# A nanobody on the closing strand and tail of a nucleotidyltransferase domain

What does this binder see when it looks at its target? It sees a strand near the end of the chain, the short tail that follows it, and one side of a neighboring helix. The strand offers backbone that another chain can pair with. The tail offers a proline and a phenylalanine, both greasy. The helix offers lysines and arginines, which carry positive charge at the end of long, partly greasy side chains.

The target is a nucleotidyltransferase domain-containing protein from an Anaerolineae bacterium, and the sequence shown may be one domain of it. The binder is a nanobody, a single antibody domain that makes contact mainly through three loops, CDR1, CDR2 and CDR3. All structures and binding effects described here are computed predictions; none has been measured.

Target sequence: MADSTPIAMLPLTEELLKEIRKRVVNAFAPERVILFGSYAESRPTADSDLDLLVVTERPVSREERLQRMQGLFRDMPLPIQVITISRQEFEETRDVIGGIAYPAAKYGRVIYEKPF

Starting nanobody: QVQLQESGGGTVQPGGSLKLSCSAAPEPGFSVFAMGWFRQAPGQEREFVAGILMDEDGTYYADSVKGRFTISRDNAMNAVYLQMNSVKAEDTAVYYCAALLERGGVVSWRDEYYWGQGTQVTVSS

Backbone model:
């Protein structure tokens, strides 16, 4: 029973989560960062990505997101996906089934919120 | 939950300086995500003054205090300080230390601040 955890799956420790948070906050200056998907629901597999919804005051263009993502997680031990969304779009879609923010708002864990 | 202890309030002349301190004692399993200062003058709502992230870079100031007040922290003491310079009559208020907690890297969804008891700052000639 000692080897029930797959070798390829890295546990999401508090230390790793805080390092990911720090990098995302520095790169995007967000209002909120929400962990969602399989890691947030404690059911990741070896192929799971870490899914982050990054809520910003203003929309972030695809080009700007790619620029800020460049090299951001190069040394991380697991794949990290970032979806950026404005505060307005987050609020408009958080309670709508099928809305872009719905999974994160409903089943996510907030790992950062701009305190002030 | 967290116990907050404020100090440093008092009377200061216009243009003078004062330094406020607040230390936090969170319950086991919690850590302090952010700390800051709010203030409330008689007949007014409590308003944000300054805040700081405890484990990351990030300082925040109300427009009315930018350039005059500086917030800093001491992580070993779980404490924050508000250096108030060039004080004005409108800075007169009860200043409240505030804290946000986290557990396992998760911040409360509800934006629930914990509050200190308040310390009076009076700017008078």

Residues are counted sequentially along each chain, not by an antibody numbering scheme.

How does the starting design sit on this surface? On the target, Arg109 to Glu113 form the strand, Lys114 to Phe116 the tail, and Lys18, Arg21 and Lys22 lie on the helix. In the model, the binder's Val107 pairs backbone to backbone with the target's Val110. Binder residues Ala34, Phe38, Phe48, Tyr60 and Tyr113 gather around the target's Phe116, while Leu53 and Leu100 rest against its Pro115. Binder acids Asp55, Glu56 and Glu102 face the basic helix. This is the first current lead.

## Leucine in place of Gly36 and isoleucine in place of Leu53

What happens if CDR1 gains a side chain at Gly36 while, in CDR2, Leu53 becomes its branched isomer? The pair is predicted to be harmful, and the current lead stays. In the lead, Gly36 only grazes the target's Phe116, and Leu53 lies against Pro115. The double mutant has no reliably modelled pose, so its contacts cannot explain the result, and the two mutations cannot be told apart.

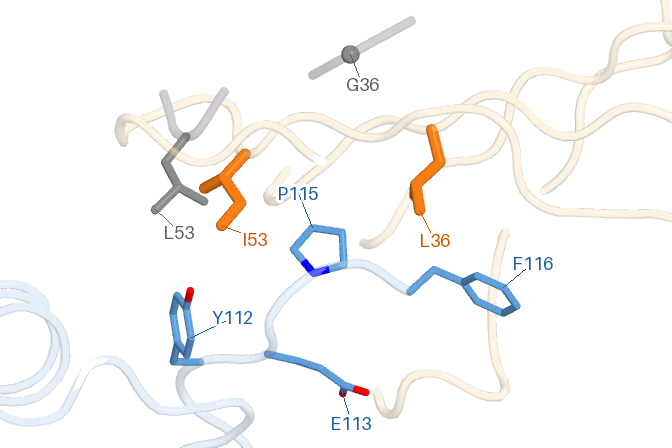
Leucine in place of Gly36 and isoleucine in place of Leu53, with the old side chains gray, the new ones orange, and the target's Tyr112, Glu113, Pro115 and Phe116 blue. Here and below, any dashes link polar atoms that lie close in one sampled model; the discussion ignores those that don't recur across predictions.

## Serine in place of Phe33 and leucine in place of Tyr60

Can the interface do without two aromatic rings, Phe33 in CDR1 and Tyr60 in CDR2? Computed binding goes down, and the lead is kept. Phe33 had been covering the target's Arg21 and Tyr112, and Tyr60 had been lying along Lys114, Pro115 and Phe116. Losing aromatic surface at both places may be the cause, but the variant's pose is again unreliable, and nothing separates the two mutations.

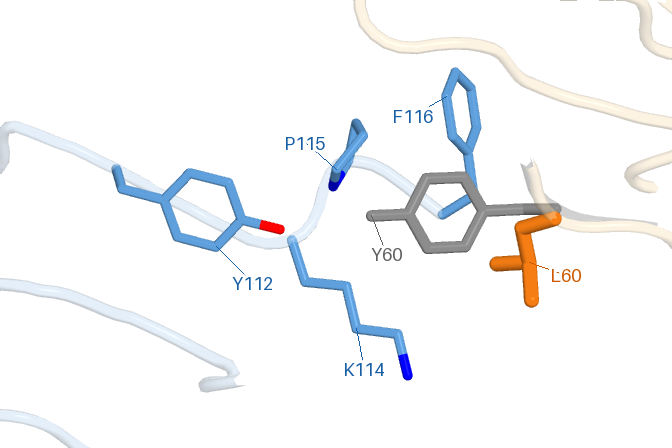
Leucine in place of Tyr60, laid onto the earlier design's pose, with the target's Tyr112, Lys114, Pro115 and Phe116.

## Tyrosine in place of Phe33 and glycine in place of Trp109

Suppose Phe33 keeps its ring but gains a hydroxyl, while Trp109 in CDR3 loses its side chain altogether. Which way does the score move? The double mutant is superior by a large margin and becomes the current lead. Tyr33 now makes a hydrogen bond to the backbone of the target's Glu113. Trp109 had rested on the target's Val110, and Gly109 makes only slight contact with Glu113. Nearby, binder residue Val107 gains contact with Ile111, and the binder's Arg110 with Pro115. Perhaps the smaller residue 109 lets CDR3 settle closer, but the two mutations arrive together and share the credit.

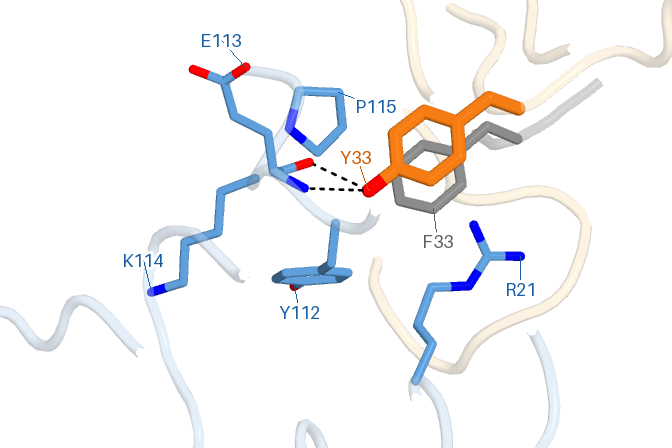
Tyrosine in place of Phe33, with the target's Arg21, Tyr112, Glu113, Lys114 and Pro115.

## Phenylalanine in place of Tyr33 and leucine in place of Tyr60

With Gly109 now in place, what if Tyr33 goes back to phenylalanine and Tyr60 becomes leucine? This is predicted to be strongly harmful, and the lead stands. Phe33 leans on the target's Tyr112 and Glu113 but has no hydroxyl with which to bond to the backbone. Leu60 keeps only a faint touch on Pro115 and Phe116, and Ala34 and Leu100 lose their contacts with the tail as well. Two tyrosines lost together probably weaken the hold on the strand and tail, though their shares remain unknown.

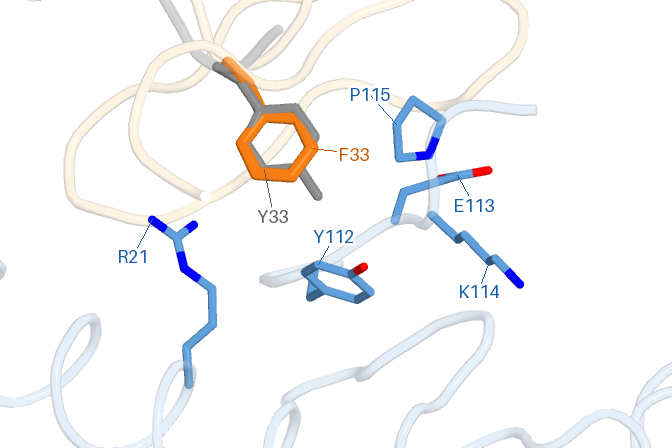
Phenylalanine in place of Tyr33, with the target's Arg21, Tyr112, Glu113, Lys114 and Pro115.

## Tyrosine in place of Glu56

Glu56 sits in CDR2. Would a large aromatic residue serve better than an acid there? By the score, tyrosine is inferior, and Glu56 stays. The acid's salt bridge with the target's Arg21 gives way to a hydrogen bond with the same residue, plus contact with Val25 and Tyr112. That looks like a fair exchange, but binder residue Asp55 loses its salt bridge with Lys18, and the binder's Arg110 comes away from Pro115. One possible reading is that the bulky ring disturbs its neighbors.

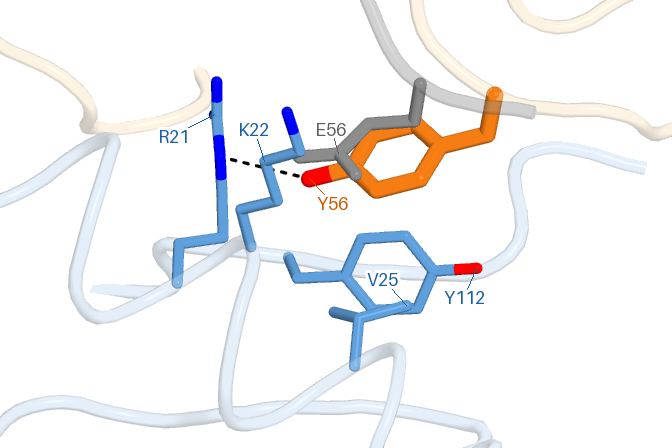
Tyrosine in place of Glu56, with the target's Arg21, Lys22, Val25 and Tyr112.

## Leucine in place of Glu56

What about a side chain at the same position that is neither charged nor aromatic? Computed binding goes up by a large margin, and Leu56 joins the current lead. The salt bridge with Arg21 is gone. In its place, leucine nestles against the target's Arg21, Lys22 and Tyr112. The likely reason is that arginine and lysine have long greasy stretches below their charges, and leucine can cover these along with the tyrosine ring.

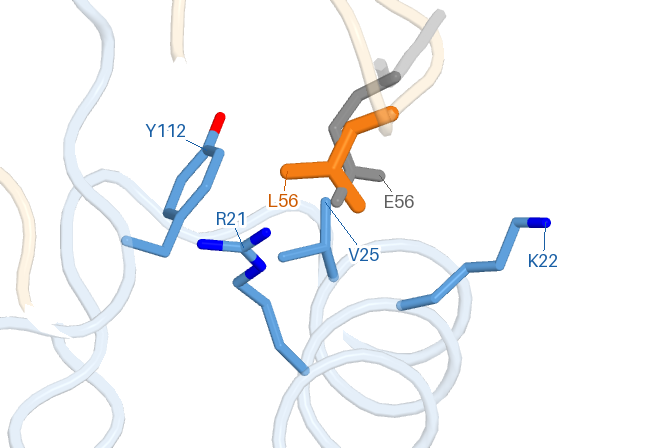
Leucine in place of Glu56, with the target's Arg21, Lys22, Val25 and Tyr112.

## Glutamate in place of Ser108

Does a negative charge at Ser108, in CDR3, change anything? The mutation is predicted to be harmless, and with no gain to show, the lead remains as it is. Neither residue has a lasting contact with the target. The binder's Arg110 does lose its contact with Glu113 and its hydrogen bond to the backbone of Phe116, yet the score hardly registers it. Those Arg110 contacts may therefore count for little.

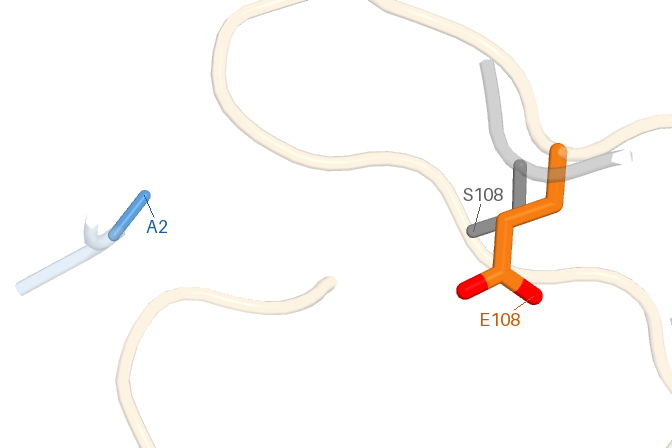
Glutamate in place of Ser108, with the target's Ala2.

## Asparagine in place of Gly51 and isoleucine in place of Leu56

Can CDR2 take a side chain at Gly51 while Leu56 is swapped for its branched isomer? The combination is inferior by the score, so both original residues stay. Asn51 reaches Pro115, and Ile56 still covers Arg21 and Tyr112, trading Lys22 for Val25. Meanwhile, Ala34, Phe38 and Tyr113 of the binder all lose contact with the target's Phe116. That loss of greasy contact probably matters, but this round cannot say which mutation causes it.

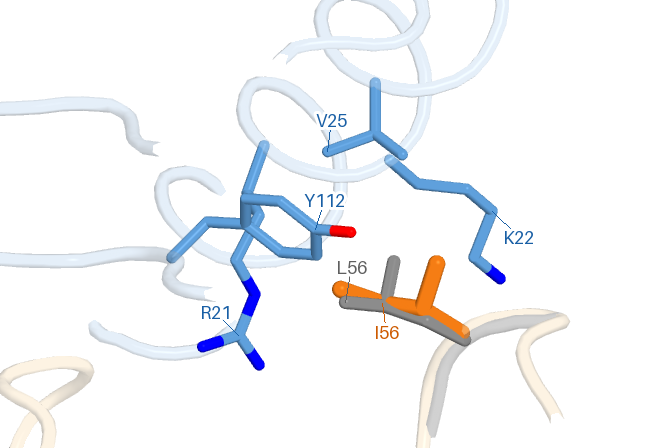
Isoleucine in place of Leu56, with the target's Arg21, Lys22, Val25 and Tyr112.

## Asparagine in place of Leu56 and glutamate in place of Leu100

What if two leucines, one in CDR2 and one in CDR3, both turn polar? Computed binding goes down, and the leucines are retained. Asn56 keeps the target's Tyr112 but lets go of Arg21 and Lys22. Glu100 gains a hydrogen bond to the backbone of Phe116, yet it sits near Glu113, another negative charge. Lost greasy contact and like charges could both contribute, and the round does not divide the blame.

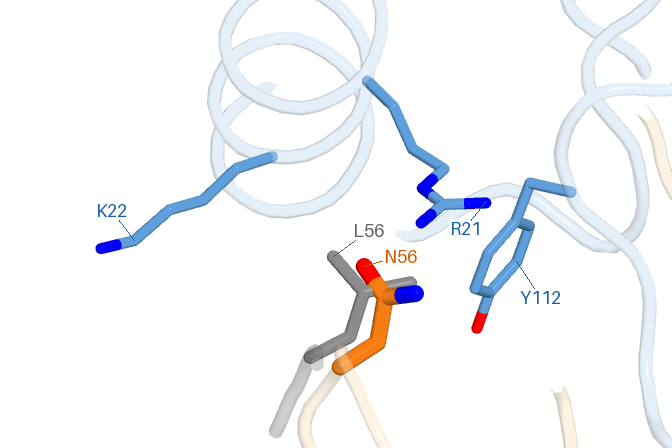
Asparagine in place of Leu56, with the target's Arg21, Lys22 and Tyr112.

## Leucine in place of Gly51

Now take Gly51 by itself: does a greasy side chain help there, so near a greasy tail? The mutation is predicted to be harmful, and glycine stays. Leu51 does reach the target's Pro115, but Ala34 loses its contacts with both Pro115 and Phe116. The added bulk seems to win one contact by pushing out others.

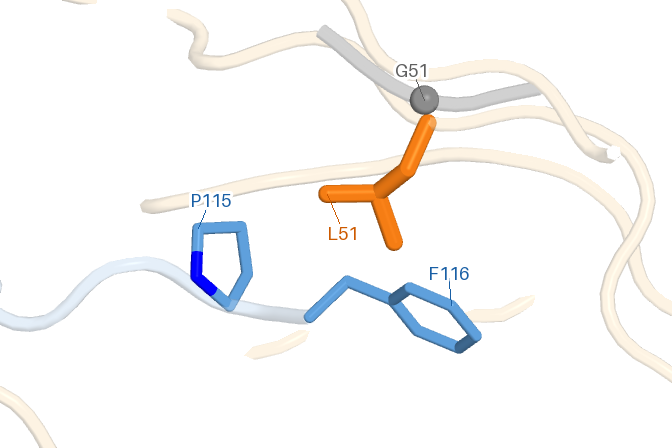
Leucine in place of Gly51, with the target's Pro115 and Phe116.

## Tryptophan in place of Tyr113

Tyr113 lies near the end of CDR3. Is a larger ring without the hydroxyl any different? The score barely moves, so the current lead is unchanged. Tyrosine's hydrogen bond to the backbone of Pro115 disappears, while tryptophan covers both Pro115 and Phe116. The wider aromatic surface may make up for the lost bond.

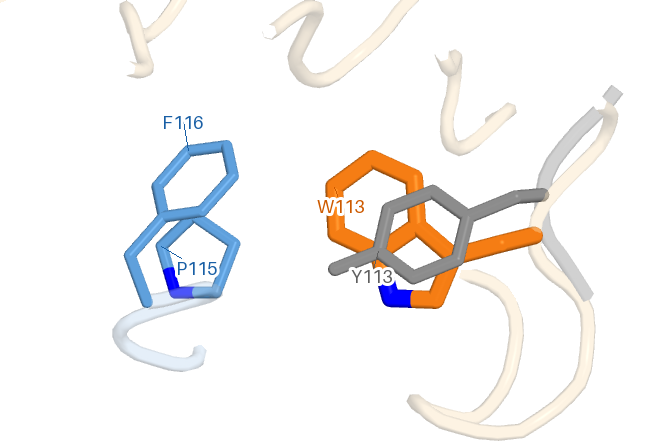
Tryptophan in place of Tyr113, with the target's Pro115 and Phe116.

## Glutamate in place of Asp55

Would an acid with a longer reach do more from position 55 in CDR2? It is predicted to be harmless, no more, and Asp55 remains. In the current lead, Asp55 only brushes the target's Lys18 and Arg21, whereas Glu55 forms a salt bridge with Lys18. An extra charge pair here apparently adds little that the prediction can detect.

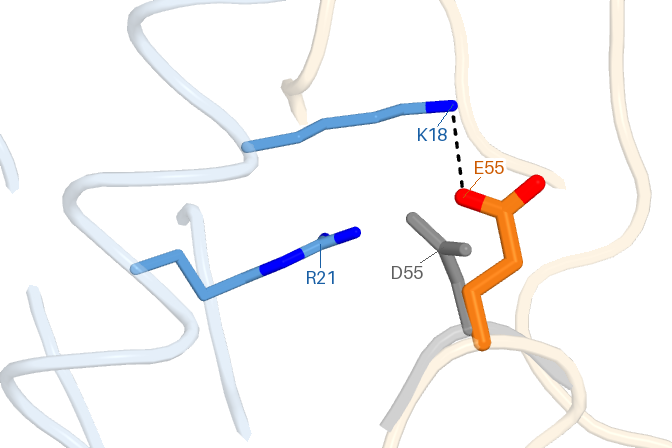
Glutamate in place of Asp55, with the target's Lys18 and Arg21.

## Leucine in place of Ala34

Ala34, in CDR1, is small. Should it be larger? By the score, leucine is inferior, and alanine is kept. Leu34 touches the same two target residues, Pro115 and Phe116, so nothing is gained there, while the binder's Tyr113 loses its contact with Phe116. A plausible reason is crowding: the bigger side chain takes room that the tyrosine was using.

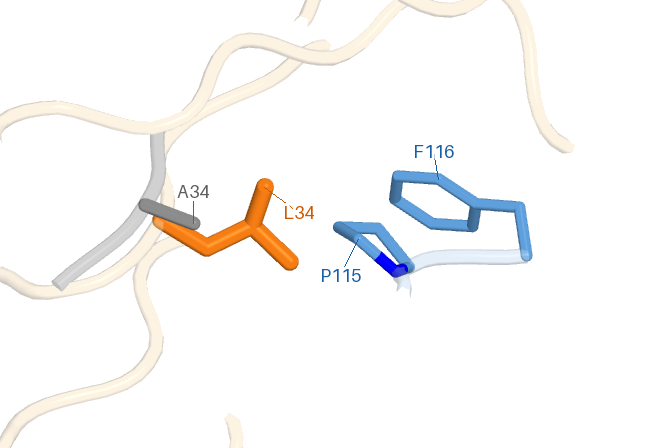
Leucine in place of Ala34, with the target's Pro115 and Phe116.

## Tyrosine in place of Leu56 and glycine in place of Arg103

Does tyrosine fare differently at position 56 now that leucine is the residue it replaces, with Arg103 in CDR3 becoming glycine in the same round? Computed binding goes down sharply, and the lead holds. Tyr56 bonds to Arg21 and touches Lys22 and Val25, but contact with the target's Tyr112 is lost. Farther away, Glu102 gives up its salt bridge with Lys18, and Val107 its backbone pairing with Val110. Tyrosine also scored poorly here on its own, so it may well contribute. Still, Arg103, which has no lasting target contact, could matter by shaping the loop.

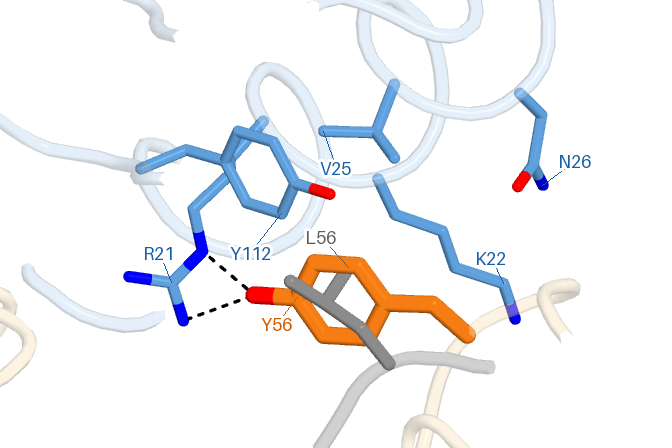
Tyrosine in place of Leu56, with the target's Arg21, Lys22, Val25, Asn26 and Tyr112.

## Aspartate in place of Leu56

With basic residues so close, is a short acid at position 56 a good match? The mutation is predicted to be strongly harmful, and Leu56 stays. Asp56 does form a salt bridge with the target's Arg21, but the contacts with Lys22 and Tyr112 are gone. The inference is that one charge pair does not repay the greasy cover that leucine provides.

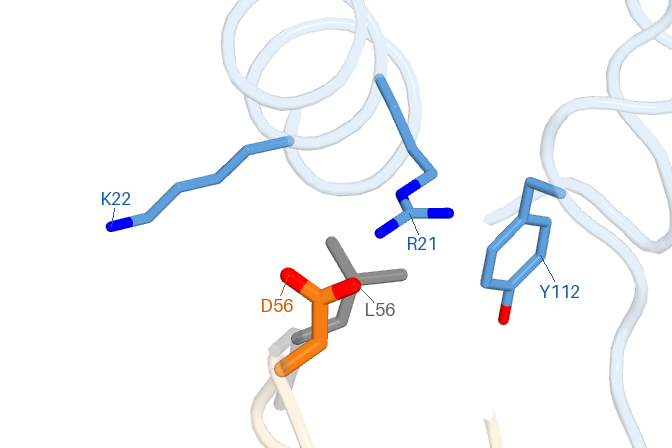
Aspartate in place of Leu56, with the target's Arg21, Lys22 and Tyr112.

## Glutamine in place of Ser108 and phenylalanine in place of Glu112

Can two CDR3 residues change together, one to a longer polar side chain and the other from an acid to a ring? Computed binding stays level, and the current lead is not replaced. None of the four residues involved has a lasting contact with the target, which fits the flat result. The binder's Arg110 again loses its bond to the backbone of Phe116, again at no visible cost.

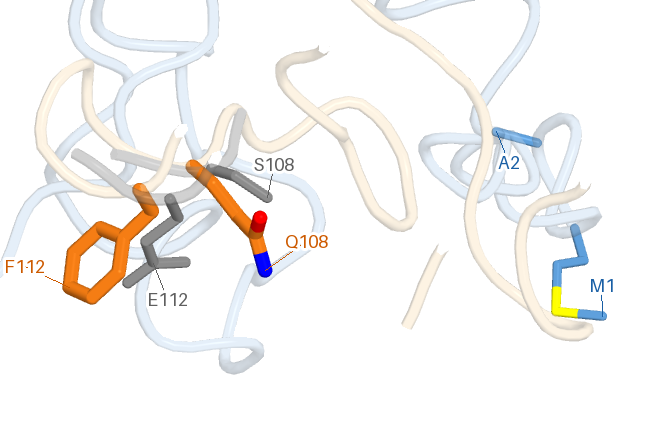
Glutamine in place of Ser108 and phenylalanine in place of Glu112, with the target's Met1 and Ala2.

## Aspartate in place of Glu112

And if Glu112 keeps its charge but becomes shorter? This too is predicted to be harmless, and the lead stays. Neither acid holds on to the target, so there is little for the change to disturb.

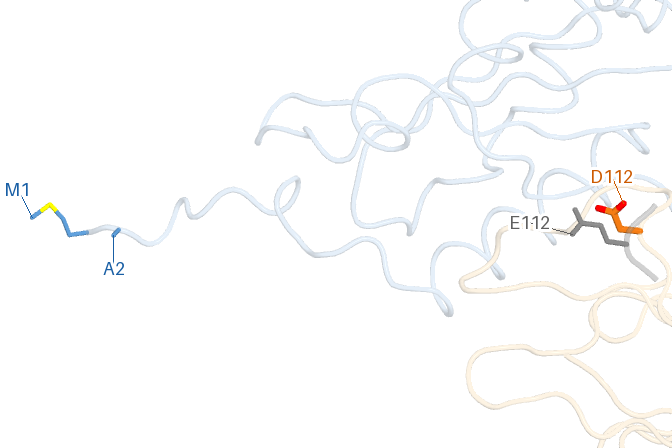
Aspartate in place of Glu112, with the target's Met1 and Ala2.

## The best design and what this target wants

Which design leads at the end? It is the starting nanobody with three mutations: tyrosine in place of Phe33, glycine in place of Trp109 and leucine in place of Glu56. It is far superior to the start by the score, and its modelled interface is confident.

Final nanobody: QVQLQESGGGTVQPGGSLKLSCSAAPEPGFSVYAMGWFRQAPGQEREFVAGILMDLDGTYYADSVKGRFTISRDNAMNAVYLQMNSVKAEDTAVYYCAALLERGGVVSGRDEYYWGQGTQVTVSS

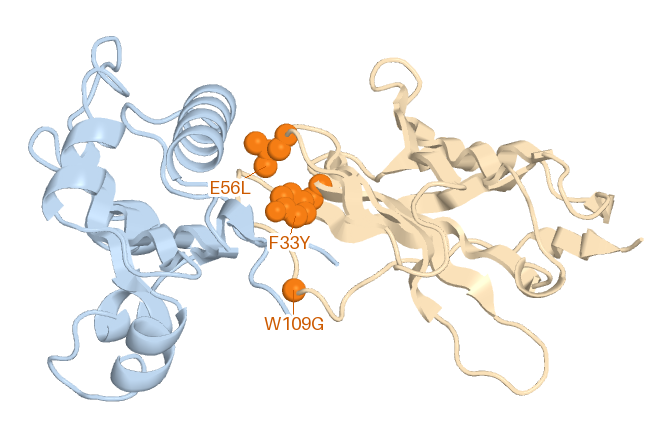
The whole final complex, with the target pale blue, the binder pale orange, and the side chains that differ from the start shown as orange spheres.

So what do the predictions favor on this surface? Start with position 56, the most thoroughly tested. They favor leucine, which covers the target's Arg21, Lys22 and Tyr112. Glutamate, aspartate and tyrosine all do worse, even though each forms a polar link to Arg21. Asparagine and isoleucine appear only in losing pairs, so the case against them is weaker. The lesson is that a basic patch does not always call for an acid.

Around the tail's Pro115 and Phe116, the predictions favor a close greasy and aromatic fit, with small residues where space is short. Gly51 and Ala34 are best left small, since leucine at either one displaces other contacts. Position 113 wants a large ring, and tyrosine and tryptophan serve about equally. Tyr60, Leu53 and Leu100 also touch the tail and look worth keeping, but each was changed only alongside another residue. Phe38 and Phe48 complete this cluster and were never varied.

Along the strand, tyrosine at 33 and glycine at 109 are favored as a pair, with Tyr33 bonding to the backbone of Glu113. The backbone pairing of Val107 with the target's Val110 and the salt bridges from Glu102 to Lys18 and Arg21 look valuable in the model, though neither residue was tested directly.

Where is there freedom? Positions 108 and 112 tolerate every change tried, and position 55 accepts either acid. What should be avoided is bulk at 34 or 51, a polar or charged replacement for Leu56, and, more tentatively, a negative charge at 100, close to the target's Glu113.